Student: The target is a HesB/YadR/YfhF family protein from Bacillaceae, possibly just one domain: MTIKIDQEAFKWFEREFDTPKPFHIRLYPQYAGFGDKNKGYSLAFSLETPAIAAEQQIIDGITFYVESNDTWFFNETDVEIKYSDTAGEIFTKYNEHH

The starting binder is an antibody Fv: VH: QVQLVQSGAEVRKPGASTKVSCKASGYTFTSYNMHWVRQAPGQGLEWMGIIYLDNGRKTYAQKLQGRVTMTRDTSTSTVYMELSSLRSEDTAVYYCARVLSPDPEFPRVLAYWGQGTLVTVSS VL: QSVLTQPSSVSGTPGQRVTISCSGSSSYIGRMDVNWYQQLPGTAPKLLIYGNDERPSGVPDRFSGSKSGTSASLAISGLQSEDEADYYCAARGYYVNRGVFGGGTKLTVL

Here is the predicted structure of the unmutated complex.
Amino acid sequence: MTIKIDQEAFKWFEREFDTPKPFHIRLYPQYAGFGDKNKGYSLAFSLETPAIAAEQQIIDGITFYVESNDTWFFNETDVEIKYSDTAGEIFTKYNEHH
Amino acid sequence: QVQLVQSGAEVRKPGASTKVSCKASGYTFTSYNMHWVRQAPGQGLEWMGIIYLDNGRKTYAQKLQGRVTMTRDTSTSTVYMELSSLRSEDTAVYYCARVLSPDPEFPRVLAYWGQGTLVTVSS
Amino acid sequence: QSVLTQPSSVSGTPGQRVTISCSGSSSYIGRMDVNWYQQLPGTAPKLLIYGNDERPSGVPDRFSGSKSGTSASLAISGLQSEDEADYYCAARGYYVNRGVFGGGTKLTVL
């Protein structure tokens, strides 16, 4: 699995996590949300130091990562994080491996 | 029966550190997450962060990242909040607060609060 | 500047109904539950409403909560002098794992 963060989505993360670089953003499944990939779970983001990262992407001083215990949510997919000008917020797109 | 008893008031100089304790009783300590919230004199409530007591993971408010540390001691059922490089604007009452339920439907409902700890930062 | 916006103050007379608004973005109010806290002078905050409209045991039914779109509201009917306090709404971000409080509303009972 891979993590891709579009340039405008990255700027959104810089605004939302307004803290001095470098820092770490954990991508994780949160329960009780709706979601495109798994019913009852949706993707969330947390300012947390990695414990055992299975996948990561470093962009301009920010590390976006997935913990090994969370890889079940992303199995056989790549995740894109994009930005919607209309909604003024990010959204996610999952692409199957084939 | 849930009780959260915090350590006493402190006076610190700028640049020092403070470590506030919150001793929990009346429930299974590791089953419920703990938050810290502070309130400067005459100001509103400010969320500082959460520590997950089952595994020790934590996340902090962005403005405090790098200065705050939250820890736990399961043998004494105590949570700690340490704030370093103190400034005068860190003068506040610091509260620990326990969530209502471990249920993921209500993950951040702060039902039980400690009595508060006044930390004064003055030269 | 708070992510959740509340009026700085509201007032009423005994017996009246007052409301306190809390507005924010879709990510904080629209998609997430809103909780309310009461803080009497000199005391720790107390949970008043959770899950937008649920009352914990011991909170009188004259306190009620509601949410529509990106606006939440706390209503206090039958206003009493002991209701004079600061009131805070609170939420978590849908995308971002952080808690936020509104700036607080001072309720004055005239």
């Amino acid at each position: 699995m891979t993590i891709k963060i579009d340039q405008e989505a990255f700027k959104w993360f810089e605004r939302e996590f307004d803290t001095p670089k470098p820092f770490h953003i954990r991508l994780y499944p949160q329960y009780a949300g709706f979601g495109d990939k798994n019913k009852g779970y949706s993707l969330a983001f947390s300012l947390e130091t990695p414990a055992i990262a299975a996948e990561q992407q470093i962009i301009d001083g920010i590390t976006f990562y997935v913990e090994s215990n969370d890889t079940w949510f992303f199995n056989e997919t790549d995740v894109e994080i994009k930005y919607s000008d209309t909604a003024g917020e990010i959204f996610t797109k999952y692409n199957e491996h084939h | 029966q849930v009780q959260l008893v915090q350590s006493g008031a402190e006076v610190r100089k700028p640049g020092a550190s403070t470590k506030v304790s919150c001793k929990a009783s009346g429930y299974t300590f590791t089953s419920y997450n703990m938050h810290w919230v502070r309130q400067a004199p005459g100001q509103g409530l400010e969320w500082m962060g959460i520590i997950y007591l089952d595994n020790g993971r934590k996340t902090y408010a962005q403005k405090l990242q790098g200065r705050v540390t939250m820890t736990r001691d399961t043998s004494t059922s105590t949570v700690y909040m340490e704030l370093s490089s103190l400034r005068s604007e860190d003068t506040a009452v610091y509260y620990c607060a326990r969530v209502l339920s471990p249920d993921p439907e209500f993950p951040r409902v702060l039902a039980y609060w400690g009595q508060g700890t006044l930390v004064t930062v003055s030269s | 500047q708070s992510v959740l916006t509340q009026p700085s103050s509201v007032s009423g007379t005994p017996g009246q109904r007052v409301t306190i608004s809390c507005s924010g973005s879709s990510s904080y109010i629209g998609r997430m539950d809103v909780n309310w806290y009461q803080q009497l002078p000199g005391t720790a905050p107390k949970l008043l409403i959770y899950g937008n409209d649920e009352r914990p045991s011991g909170v009188p039914d004259r306190f009620s909560g509601s949410k529509s779109g990106t606006s939440a509201s706390l209503a206090i009917s039958g206003l009493q002098s002991e209701d004079e306090a600061d009131y805070y709404c609170a939420a978590r971000g849908y995308y971002v794992n952080r808690g936020v409080f509104g700036g607080g509303t001072k309720l004055t009972v005239l």

Where does it sit?

Tutor: Against strands carrying Arg26 to Tyr31, Tyr41 to Leu47 and Glu89 to Thr92, beside helical Trp12 and Glu16 and loop residues such as Phe17 and Glu48. Those unprefixed residues are the target's. H: and L: mark the binder's heavy and light chains, each numbered sequentially. Every structure and binding outcome here is predicted, with nothing measured. Each mutant is compared with the template, the best design so far.

Student: What does H:p.Pro104Arg/L:p.Tyr95Ser do?

Tutor: Computed binding goes down sharply. In CDR-H3, H:Pro104 rests on Tyr31, which arginine only grazes. In CDR-L3, L:Tyr95 pairs its backbone with Phe45, packs against Phe45 and Ile90, and hydrogen-bonds to the Ile90 backbone. Serine keeps the pairing and some packing but bonds to Glu89 instead, while the L:Arg31 salt bridge to Glu89 disappears. Losing the ring may leave a hydrophobic patch poorly covered, though either substitution could be responsible.

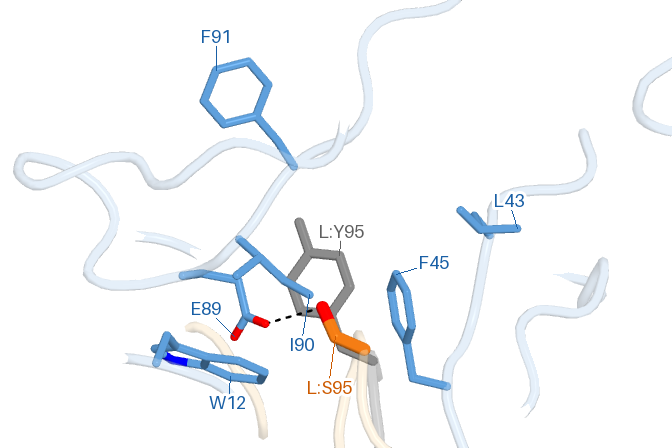
L:p.Tyr95Ser near Phe45, Glu89 and Ile90, with the old side chain gray, the new one orange and target residues blue. Here and below, any dashes link polar atoms that lie close in one sampled model; the text goes by what most predictions agree on, which may be fewer bonds.

Student: And L:p.Arg98His?

Tutor: Computed binding goes down. This CDR-L3 arginine forms a salt bridge with Glu16, whereas histidine, shorter and mostly neutral, lies against Phe17. Hydrogen bonds from L:Asn97 to Ser46 and from H:Thr59 to the Leu47 backbone also go, so the cost may extend beyond the charge pair.

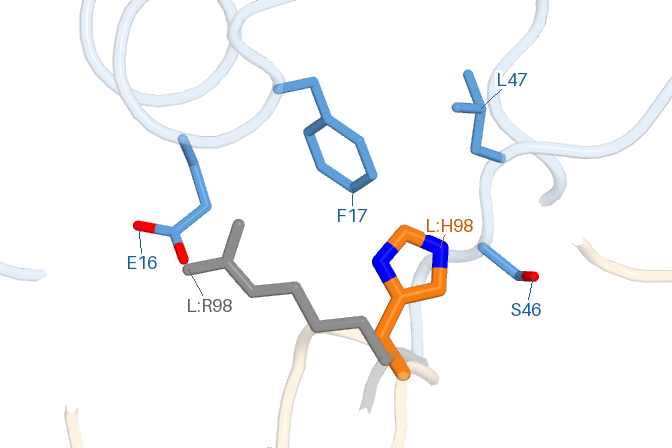
L:p.Arg98His with the target's Glu16 and Phe17.

Student: How does H:p.Lys58Tyr/L:p.Tyr95Met fare?

Tutor: It takes computed binding down. Either residue at H:58, in CDR-H2, only brushes Leu47 and Glu48, though neighboring contacts shuffle. L:Met95 preserves the backbone pairing and the packing on Phe45 and Ile90, but has no hydroxyl for the Ile90 backbone. A flexible chain may fit less well than a ring, although the paired substitutions prevent a firm conclusion.

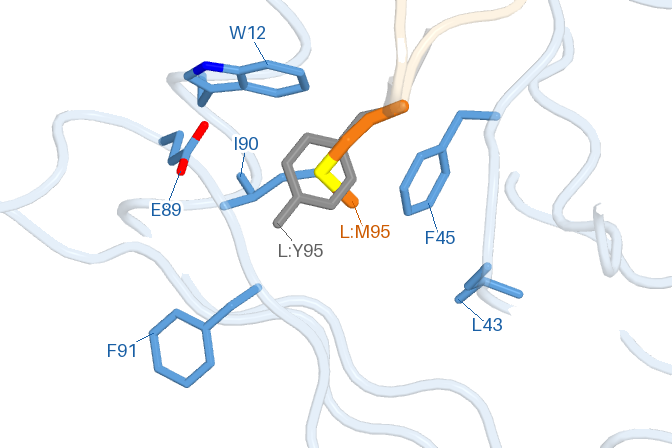
L:p.Tyr95Met beside Trp12, Phe45 and Ile90.

Student: What about L:p.Asn97Pro?

Tutor: Computed binding goes up, and this becomes the template. In CDR-L3, the asparagine packs against Tyr28 and Ser46 and hydrogen-bonds to Ser46 and the Phe45 backbone. Proline, which has no backbone NH to donate, gives all that up and settles on Ala44. My inference is that its ring fits there and holds the loop in a useful shape, outweighing the lost bonds.

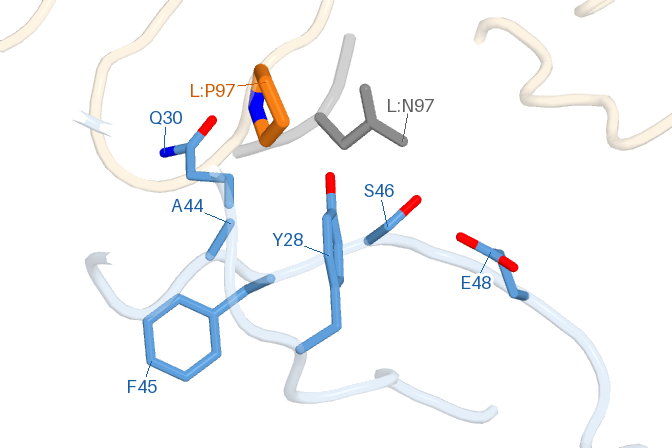
L:p.Asn97Pro among Tyr28, Ala44, Phe45 and Ser46.

Student: What happens with L:p.Pro97Ala?

Tutor: Down goes computed binding. Alanine restores the backbone bond with Phe45 and touches Tyr28, but loses the Ala44 packing. Being small and nonpolar seems insufficient, which points to proline's shape or rigidity.

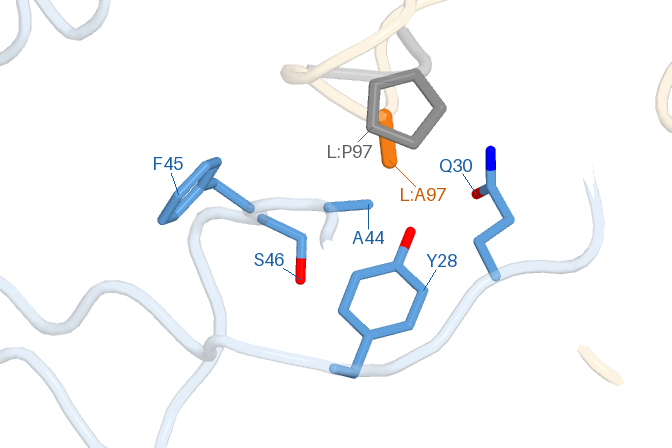
L:p.Pro97Ala with Tyr28, Ala44 and Phe45.

Student: And L:p.Tyr28Arg/L:p.Tyr94Phe?

Tutor: Computed binding goes down for this mutant. In CDR-L1, L:Tyr28 hardly reaches Glu16, while arginine makes a salt bridge to it. In CDR-L3, L:Phe94 keeps the tyrosine's backbone bond to Gln30 and adds packing on Phe34. These apparent gains don't explain the drop, and neither substitution can be blamed alone.

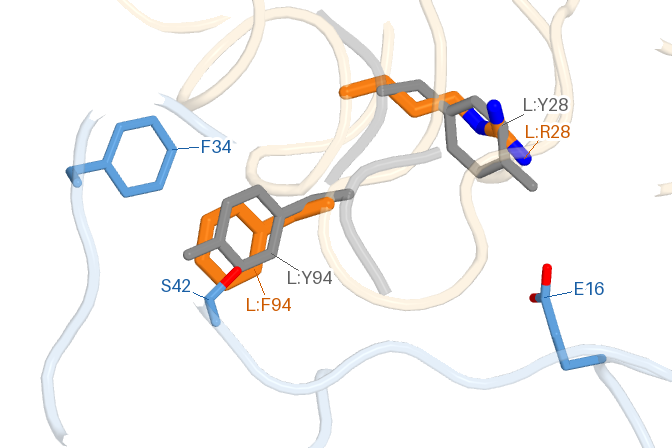
L:p.Tyr28Arg/L:p.Tyr94Phe with Glu16, Phe34 and Ser42.

Student: What does L:p.Pro97Ser give?

Tutor: A drop in computed binding. Serine packs against Tyr28 and hydrogen-bonds to it and to the Phe45 backbone, but leaves Ala44, and L:Tyr94 loses its bond to Gln30. Asparagine, alanine and serine all pair with Phe45, yet all trail proline. Loop shape apparently matters more than that bond.

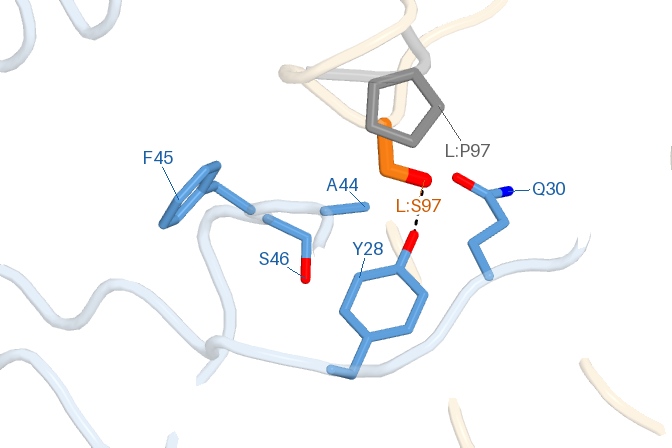
L:p.Pro97Ser near Tyr28, Ala44 and Phe45.

Student: How about L:p.Met32Ile?

Tutor: Computed binding goes up, so isoleucine joins the template. Neither residue at this CDR-L1 position contacts the target consistently. Nearby, L:Arg92 gains packing on Gln30 and L:Arg98 on Phe17, while L:Tyr94 loses its backbone bond to Gln30. The stiffer, branched side chain may help position CDR-L3, but any such effect is indirect.

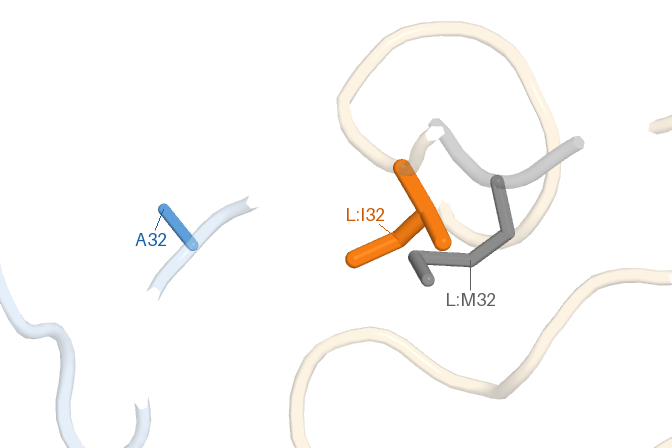
L:p.Met32Ile with the target's Ala32.

Student: And H:p.Gly56Asp?

Tutor: Computed binding holds about steady, and the template stays. Both glycine and aspartate at this CDR-H2 position remain clear of the target. Hydrogen bonds from H:Arg57 to Tyr28 and from L:Tyr95 to Ile90 drop out, suggesting that neither is essential.

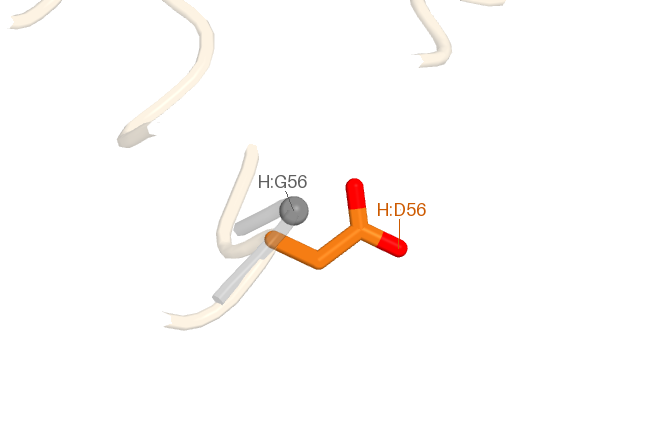
H:p.Gly56Asp, with no target residue close enough to draw.

Student: What comes of L:p.Ser27Asn/L:p.Tyr95Ser?

Tutor: Computed binding goes down steeply. In the template, L:Ser27 of CDR-L1 hydrogen-bonds to Glu89, and L:Tyr95 lies on Phe45 and Ile90. The mutant cannot be placed reliably, so its contacts are unknown. Both mutants containing L:Ser95 fall far, which casts suspicion on losing the tyrosine without isolating it.

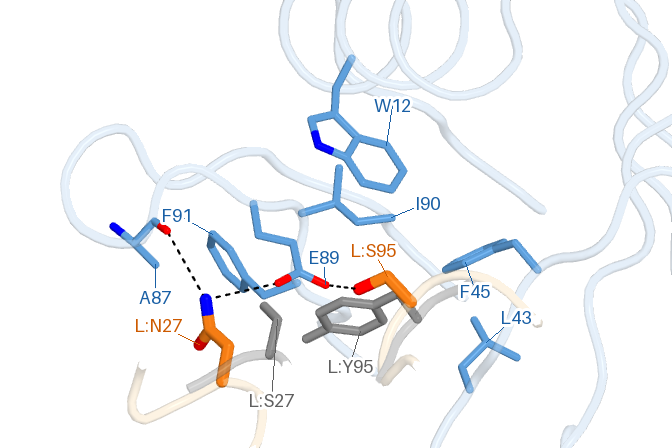
L:p.Ser27Asn/L:p.Tyr95Ser with Phe45, Glu89 and Ile90.

Student: What about H:p.Arg57Pro?

Tutor: Computed binding goes down. This CDR-H2 arginine packs against Arg26, Tyr28 and Glu48, hydrogen-bonds to Tyr28 and forms a salt bridge with Glu48. Proline retains only the Tyr28 packing, and L:Arg92 loses contacts with Gln30 and Tyr31. The arginine's reach and charge seem worth its closeness to the similarly charged Arg26.

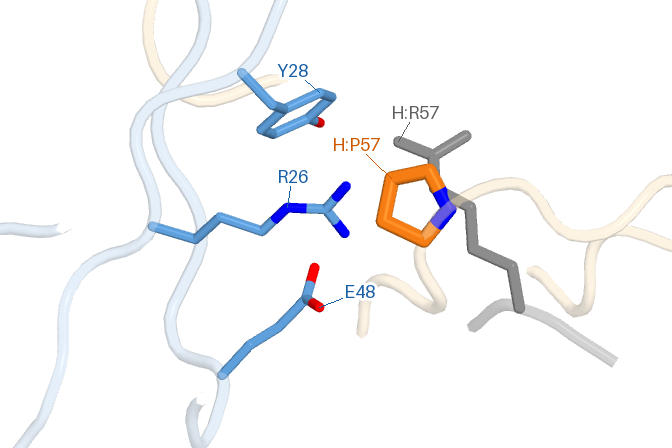
H:p.Arg57Pro near Arg26, Tyr28 and Glu48, with the old binder superimposed on the new pose.

Student: And H:p.Pro107Glu/L:p.Asp33Asn?

Tutor: Computed binding goes up, and both enter the template. H:Pro107, in CDR-H3, has no lasting target contact, and glutamate only skims Gln30. L:33, in CDR-L1, has none before or after. Hydrogen bonds from L:Arg92 to Gln30 and from L:Tyr95 to Ile90 are lost, so contacts don't account for the gain. Removing a negative charge near Asp36 might help, as might freeing CDR-H3, but the credit cannot be divided.

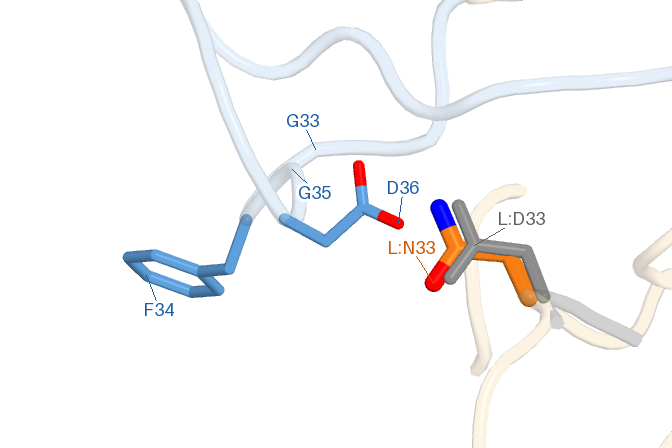
L:p.Asp33Asn near the target's Gly33, Phe34, Gly35 and Asp36.

Student: How does H:p.Arg57Ile do?

Tutor: It sends computed binding far down. The Glu48 salt bridge and the packing on Tyr28 and Glu48 vanish, with no stable contact replacing them. H:Thr59 also comes off Glu48. A short hydrocarbon side chain presumably cannot anchor this edge of the site.

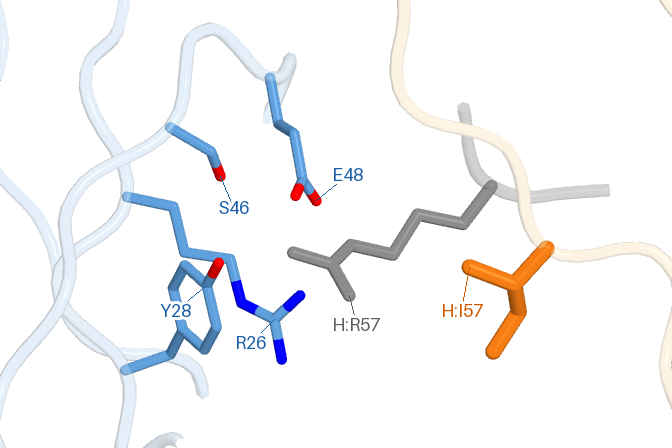
H:p.Arg57Ile with Arg26, Tyr28 and Glu48.

Student: And H:p.Ala111Glu?

Tutor: Computed binding is essentially unchanged, so alanine stays. Neither side chain at this CDR-H3 position engages the target, which probably explains why the added charge is tolerated.

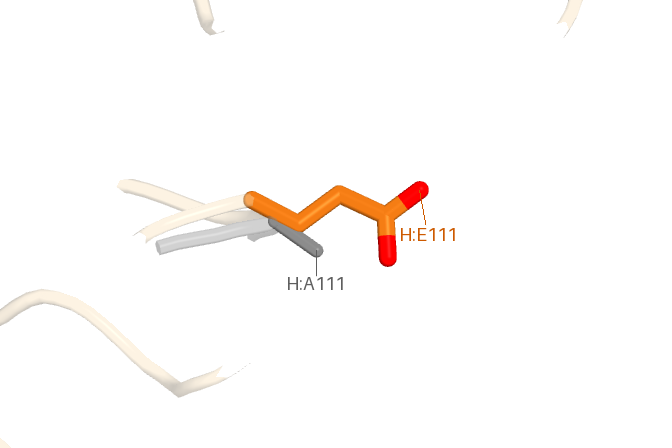
H:p.Ala111Glu, with no target residue within drawing range.

Student: What does L:p.Val96Ile do?

Tutor: It leaves computed binding about level and is not kept. Both branched residues at this CDR-L3 position nestle against Trp12, Glu16 and Phe17, so the extra carbon seems to add little. L:Arg98 loses its salt bridge to Glu16 without an evident net cost, a reason not to blame the histidine result on that bridge alone.

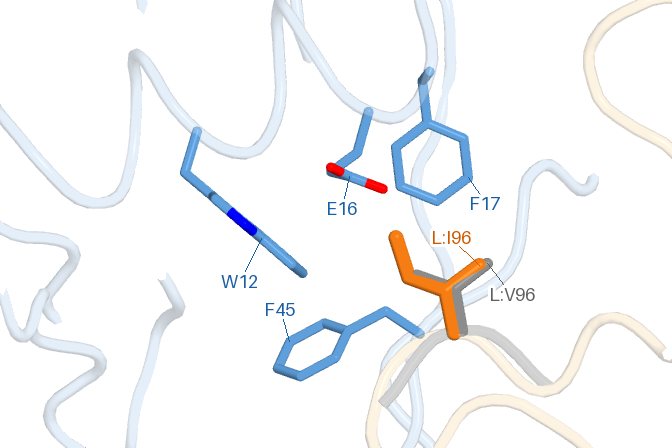
L:p.Val96Ile against Trp12, Glu16 and Phe17.

Student: What about L:p.Ser27Gly?

Tutor: Computed binding barely moves, and the template keeps serine. Glycine lacks the hydroxyl that bonds to Glu89 and scarcely touches that residue. The bond looks dispensable, perhaps because L:Arg31 also engages Glu89.

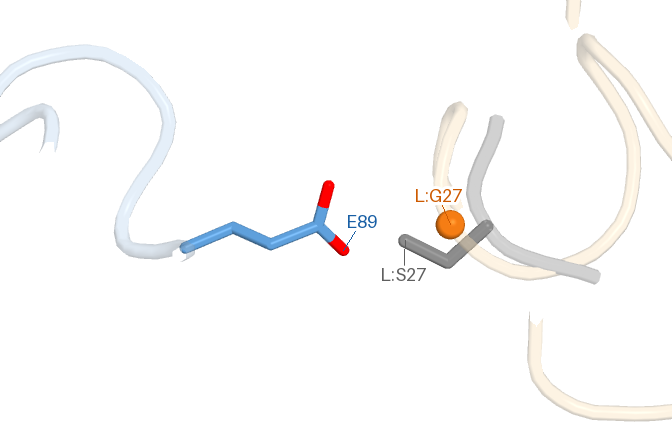
L:p.Ser27Gly beside Glu89.

Student: And H:p.Arg57Leu?

Tutor: Computed binding goes down heavily. Like isoleucine, leucine loses the arginine's hold on Tyr28 and Glu48 and finds no consistent partner. H:Thr59 leaves Glu48, and H:Gln62 loses its bond to the Asp18 backbone. Every nonpolar replacement tried here does worse, suggesting a need for length, positive charge or both.

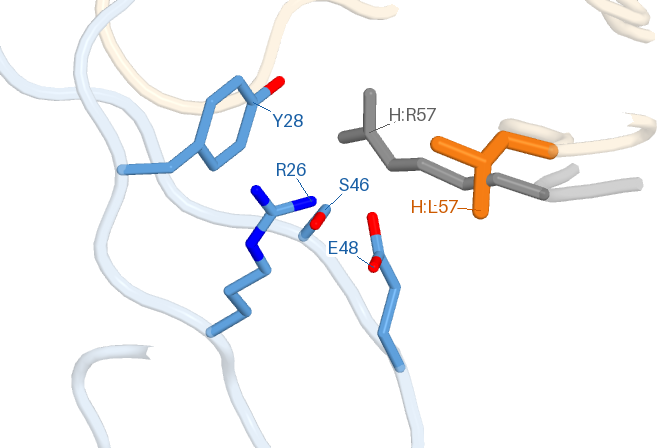
H:p.Arg57Leu near Arg26, Tyr28 and Glu48.

Student: Which design is best overall?

Tutor: The template carrying H:p.Pro107Glu/L:p.Met32Ile/L:p.Asp33Asn/L:p.Asn97Pro. Its computed binding is far above the starting design's, and its interface is predicted with confidence. Its sequence is: VH: QVQLVQSGAEVRKPGASTKVSCKASGYTFTSYNMHWVRQAPGQGLEWMGIIYLDNGRKTYAQKLQGRVTMTRDTSTSTVYMELSSLRSEDTAVYYCARVLSPDPEFERVLAYWGQGTLVTVSS VL: QSVLTQPSSVSGTPGQRVTISCSGSSSYIGRINVNWYQQLPGTAPKLLIYGNDERPSGVPDRFSGSKSGTSASLAISGLQSEDEADYYCAARGYYVPRGVFGGGTKLTVL

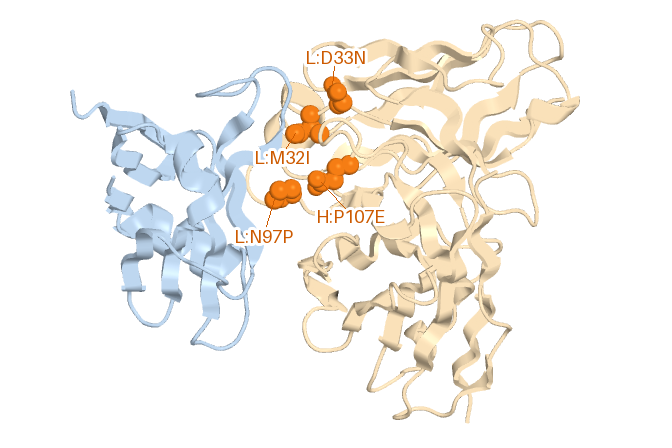
The whole final complex, with the target pale blue, the binder pale orange and side chains that differ from the start as orange spheres.

Student: So what does this target want from a binder?

Tutor: The predictions favor a CDR-L3 that lies along the Phe45 strand. L:Tyr95 pairs with that backbone and covers Phe45 and Ile90, a branched hydrophobic residue at L:96 meets Trp12 and Phe17, and proline at L:97 sits on Ala44. Around this core they favor arginines facing acidic residues, most clearly H:Arg57 at Glu48, then L:Arg98 at Glu16. L:Arg31 also pairs with Glu89, though it is never varied. Behind the contact surface, they favor L:Ile32 and the combination of H:Glu107 with L:Asn33, while the changes tried at H:56 and H:111, and glycine at L:27, make little difference.

They argue against shorter nonpolar residues at H:57, histidine at L:98, giving up the proline at L:97 and, less certainly, replacing L:Tyr95. An extra hydrogen bond or salt bridge is not enough reason to expect tighter binding here.